Changing a nanobody against a Segatella histidine kinase

The target is a histidine kinase from Segatella, possibly just one domain of it: MIRVFQTFLDKRNIPSSFVDEQRTMLHFTIDNINYLFSYNFNEDPVYVRIIIPNAGEVDLDKPEAVRMLYDLTNTYKVGKAYAANGQVWFSTEAFIYIKEEVDPLFQRMIQVLHDMLNQYRLKYNGSKSK

The starting binder is a nanobody, numbered sequentially along its chain, as is the target: QVQLVESGGGLVQAGGSLRLSCAASGFISGTLLAAWYRQAPGKEREWVAAIFMINGSTRYADSVKGRFTISRDNAKNTVYLQMNSLKPEDTAVYYCNVVTINSSGRLERYWGQGTQVTVSA

The structures and binding effects described here may be plausible, but all are computed predictions rather than measurements.

From what the model says, R109W likely diminishes binding by a large margin. In the parent sequence, meaning the best design so far, R109 of CDR3 hydrogen-bonds to the backbone of target F18 and V19. The mutant cannot be placed on the target with confidence, so its contacts are unknown. Arginine's long, flexible side chain ends in several hydrogen-bond donors, which a rigid indole probably cannot replace. R109 stays.

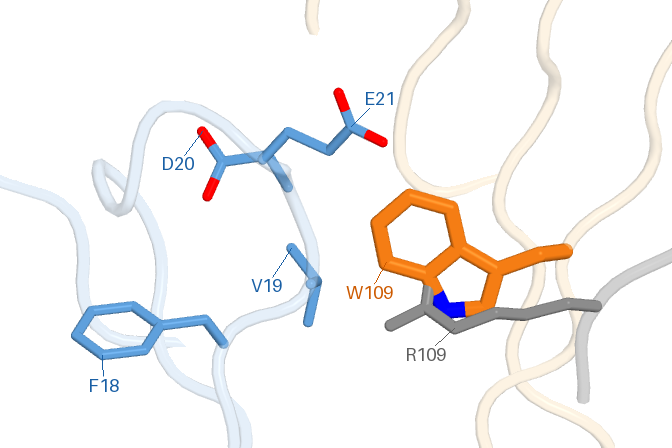
R109W beside target F18, V19, D20 and E21, with the old side chain in gray, the new one in orange and the target's residues in blue. Dashes in these pictures mark polar contacts in a single prediction; a bond that most other predictions lack is treated as absent in the text.

The L107F mutant is predicted to be strongly affinity-reducing. L107, also in CDR3, rests against target V19 and H27, and with phenylalanine there the model finds no reliable binding arrangement. Both side chains are hydrophobic, so the trouble may be the size and flat shape of the ring. Leucine is kept.

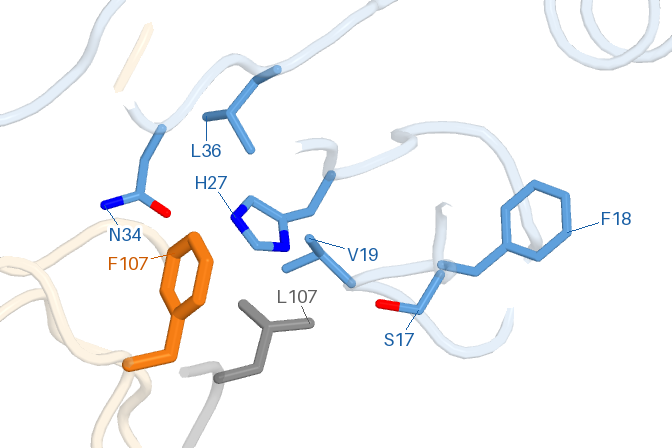
L107F with target S17, F18, V19, H27, N34 and L36.

For the R59K variant, the predicted strength of binding persists at about the same level. Neither the arginine nor the lysine at this CDR2 position makes a lasting contact with the target. Exchanging one long, positively charged side chain for another apparently disturbs little, and the parent sequence remains as it is.

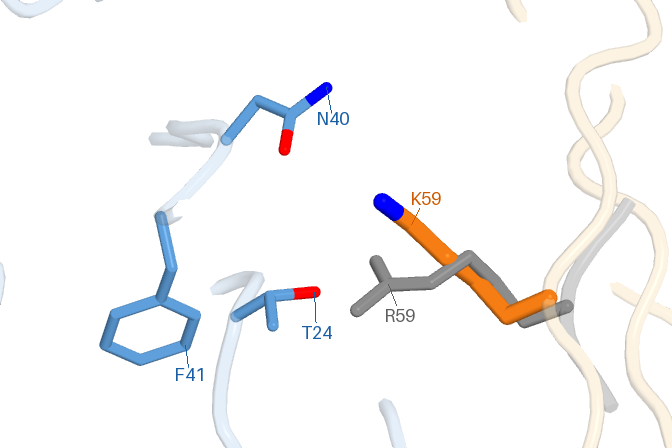
R59K near target T24, N40 and F41.

Bearing the L107N substitution, the binder is expected to bind the target far less strongly. Where leucine lies against target V19 and H27, asparagine leaves the model unsure how the proteins meet. Its amide is close to leucine in size but polar, and would give up water without an obvious partner. Together with L107F, this suggests that the position needs both hydrophobicity and a suitable shape. The change is dropped.

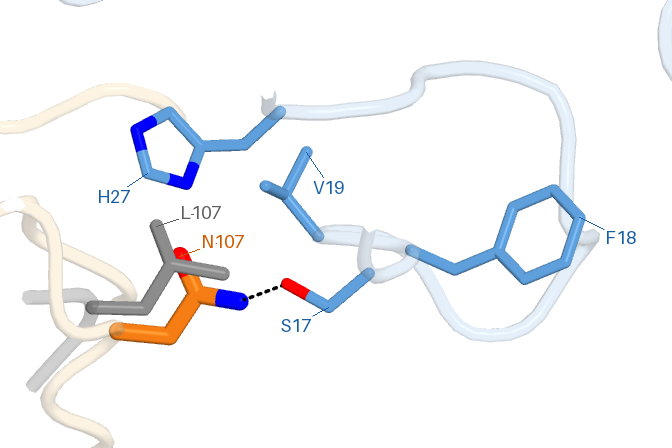
L107N with target S17, F18, V19 and H27.

L32G likely makes the binder, relative to the parent sequence, a much looser binder in the model. L32 of CDR1 nestles among target V19, L36 and P53, a hydrophobic patch, and the mutant has no dependable docked structure. Removing the side chain would leave that patch unfilled, and glycine may also make the loop floppier. L32 is retained.

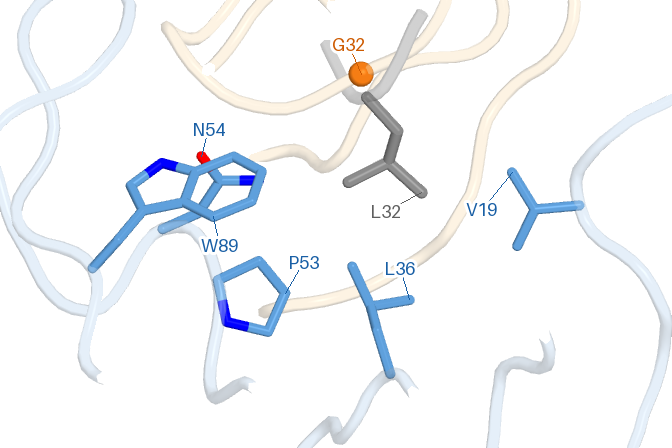
L32G, laid onto the earlier design's pose, with target V19, L36, P53, N54 and W89.

Per the model, R59V probably impairs recognition of the target. Binder R59 has no persistent target contact to lose, yet the valine mutant cannot be docked convincingly, so the contacts do not explain the result. Since lysine is tolerated, length or positive charge may matter indirectly. Arginine stays.

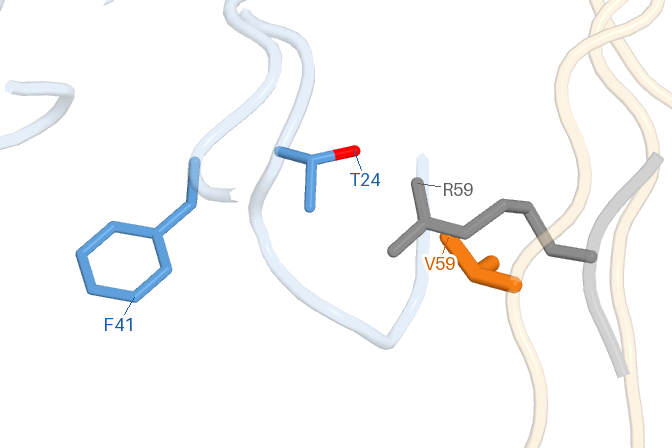
R59V near target T24 and F41.

The predictions suggest that L107I has little effect on binding. Isoleucine still touches target H27 but no longer V19. Elsewhere, binder I101 gains packing against target P53 and a backbone hydrogen bond to target N54, while binder L32 loses target P53 and binder W47 loses target E21. These shifts may roughly cancel. Unlike phenylalanine or asparagine, a second aliphatic residue of leucine's size seems acceptable here, but it brings no gain and is not adopted.

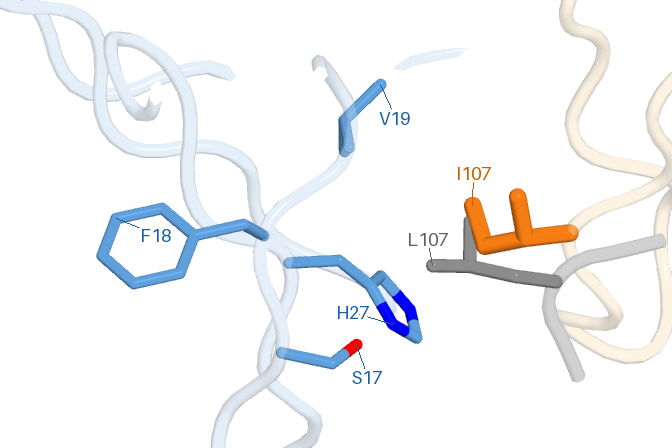
L107I with target S17, F18, V19 and H27.

The V99M mutant falls in the affinity-reducing class, as computed. This CDR3 position only grazes target V19, whether it holds valine or methionine. The differences lie elsewhere: binder R59 comes to rest on target Q22, but binder R109 loses its hydrogen bonds to the backbone of target F18 and V19. The longer methionine may displace its neighbours, and the lost bonds are a plausible reason for the decline. V99 is kept.

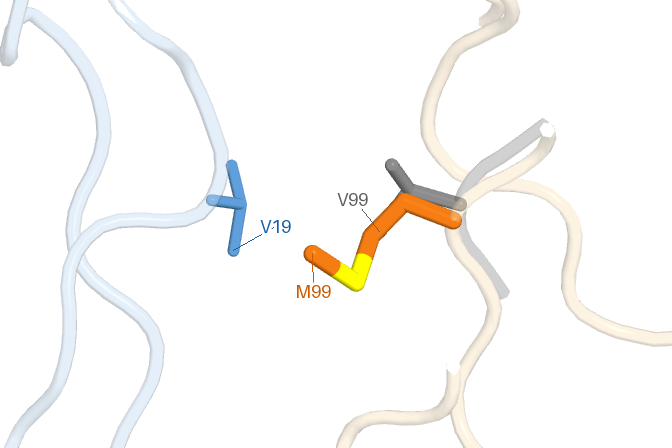
V99M beside target V19.

With G30Q, the modelled strength of binding holds roughly steady. This CDR1 residue hydrogen-bonds to target N54 through its own backbone, which glutamine does just as glycine does. Binder I28 also gains a backbone hydrogen bond to target N85, without a clear benefit. A main-chain contact can survive a very different side chain, as it appears to here. The parent sequence keeps G30.

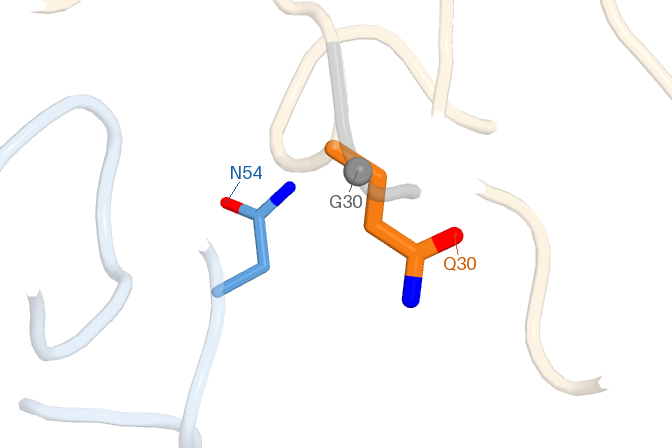
G30Q beside target N54.

Carrying R109L, the binder is predicted to hold the target far less strongly. The arginine's hydrogen bonds to the backbone of target F18 and V19 give way to an uncertain complex. Leucine has no side-chain donors at all, and since it fares as poorly as the much larger tryptophan, bulk alone is an unlikely explanation. The common factor seems to be the loss of arginine's reach and polar tip, and R109 again stays.

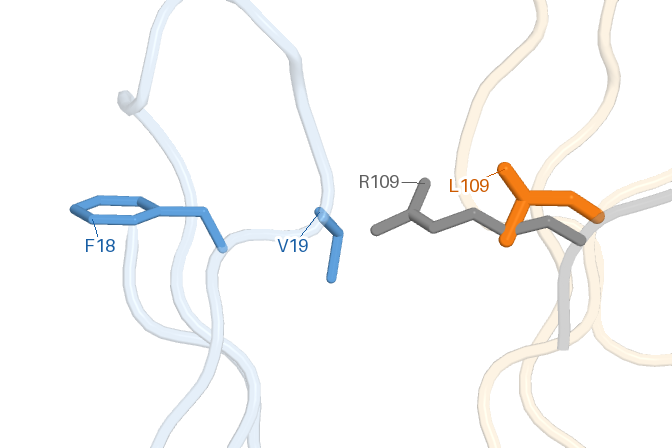
R109L beside target F18 and V19.

G105H is expected to make the binder tighter than the parent sequence. G105 in CDR3 merely brushes target H27, T29 and N34, whereas histidine lies against target N32 and hydrogen-bonds to target N34. An imidazole ring offers both a flat packing surface and nitrogens that can donate or accept hydrogen bonds, which plausibly suits this asparagine-bearing edge of the site. G105H is carried forward into the parent sequence.

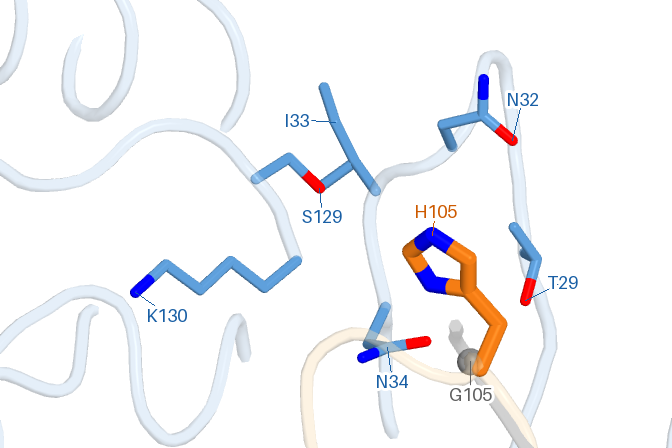
G105H with target T29, N32, I33, N34, S129 and K130.

According to the model, I54E probably enhances recognition of the target. In the current parent sequence, I54 of CDR2 sits against target I51, Y82 and W89. Glutamate gives up I51 but still packs against Y82 and W89, and adds a salt bridge to target R49 and a hydrogen bond to Y82. Its methylene groups can lie along the aromatic rings while its carboxylate finds polar partners, which likely explains the gain.

Elsewhere, binder R59 picks up target Q22, binder M53 leaves target W89, and binder H105 loses its hydrogen bond to target N34. The design improves despite these losses, so that particular histidine bond seems dispensable. I54E joins G105H in the parent sequence.

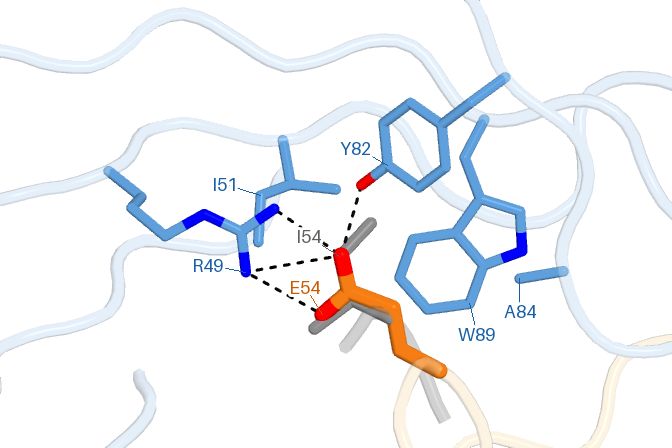
I54E with target R49, I51, Y82, A84 and W89.

From the model's account, T31V likely leaves binding about where it is. Threonine and valine at this CDR1 position both make only glancing contact with target N54 and N85. The two have nearly the same shape, and the hydroxyl that valine lacks apparently does little at the interface. T31 remains.

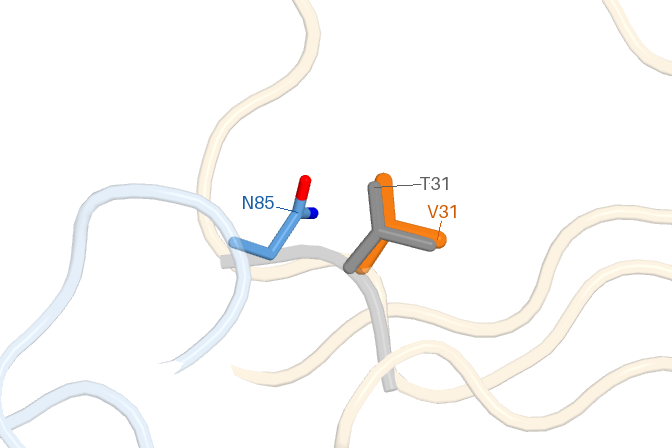
T31V beside target N85.

The E54V mutant is classed by the predictions as affinity-reducing. Valine packs against target R49, I51 and W89, but cannot make glutamate's salt bridge to R49 or its hydrogen bond to Y82. Binder M53 regains target W89 and binder H105 regains its bond to target N34, evidently without making up the difference. Glutamate has now outperformed both isoleucine and valine, which supports the inference that its polar interactions are worth more here than packing alone. E54 is kept.

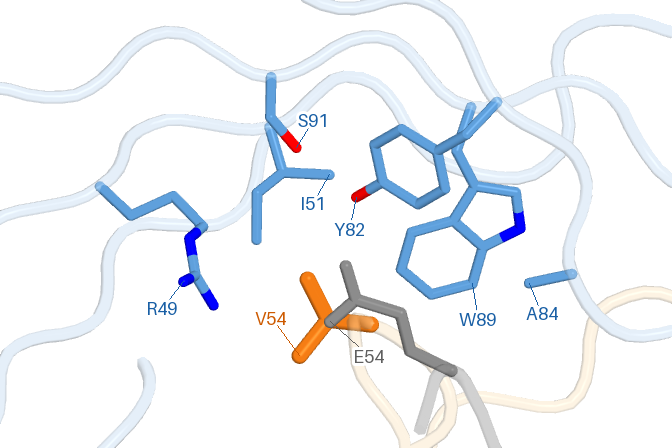
E54V with target R49, I51, Y82, A84, W89 and S91.

For the L32E variant, the computed strength of binding shrinks. Binder L32 now contacts target V19, L36, P53 and W89, and glutamate retains only W89, while binder R59 also loses target Q22. Unlike binder position 54, this spot gives the carboxylate no salt bridge to offset the cost of leaving water. As with L32G, the likely problem is a hydrophobic patch deprived of its hydrophobic partner, so leucine stays.

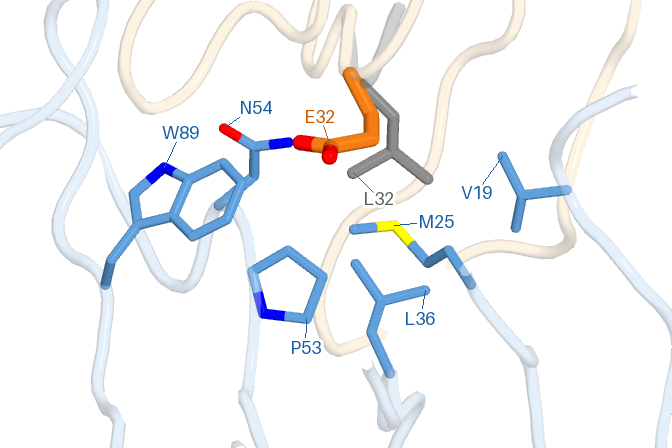
L32E with target V19, M25, L36, P53, N54 and W89.

The best design overall is the starting nanobody with I54E + G105H. It is predicted to bind far better than the start, although its modelled interface is only moderately confident.

Its sequence is: QVQLVESGGGLVQAGGSLRLSCAASGFISGTLLAAWYRQAPGKEREWVAAIFMENGSTRYADSVKGRFTISRDNAKNTVYLQMNSLKPEDTAVYYCNVVTINSSHRLERYWGQGTQVTVSA

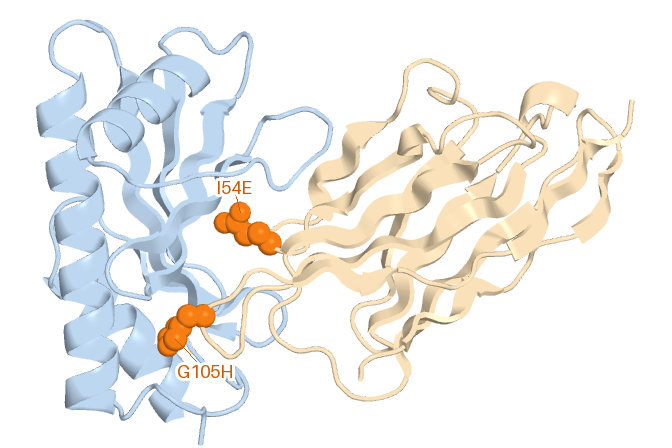
The final complex, with the target in pale blue, the binder in pale orange and the side chains that differ from the start as orange spheres.

For this target, the predictions favor a hydrophobic centre with well-matched polar groups around it. Binder position 32 is best served by leucine against target V19, L36, P53 and W89, and position 107 by leucine or isoleucine beside target H27. Arginine is favored at binder position 109, reaching the backbone of target F18 and V19. So is glutamate at 54, paired with target R49 and Y82, and histidine at 105, which in the final model packs against target N32 and hydrogen-bonds to its backbone.

Binder L33, W47, F52 and I101 supply further packing, and binder Y37 hydrogen-bonds to target E21, but their importance is untested. Binder positions 30 and 31 tolerate the changes tried, and 59 accepts either arginine or lysine. The predictions argue against glycine or glutamate at binder position 32, an aromatic ring or polar amide at 107, and hydrophobic replacements at 109 or for the glutamate at 54. They also disfavor valine at 59 and methionine at 99, a reminder that residues with little direct contact can still matter.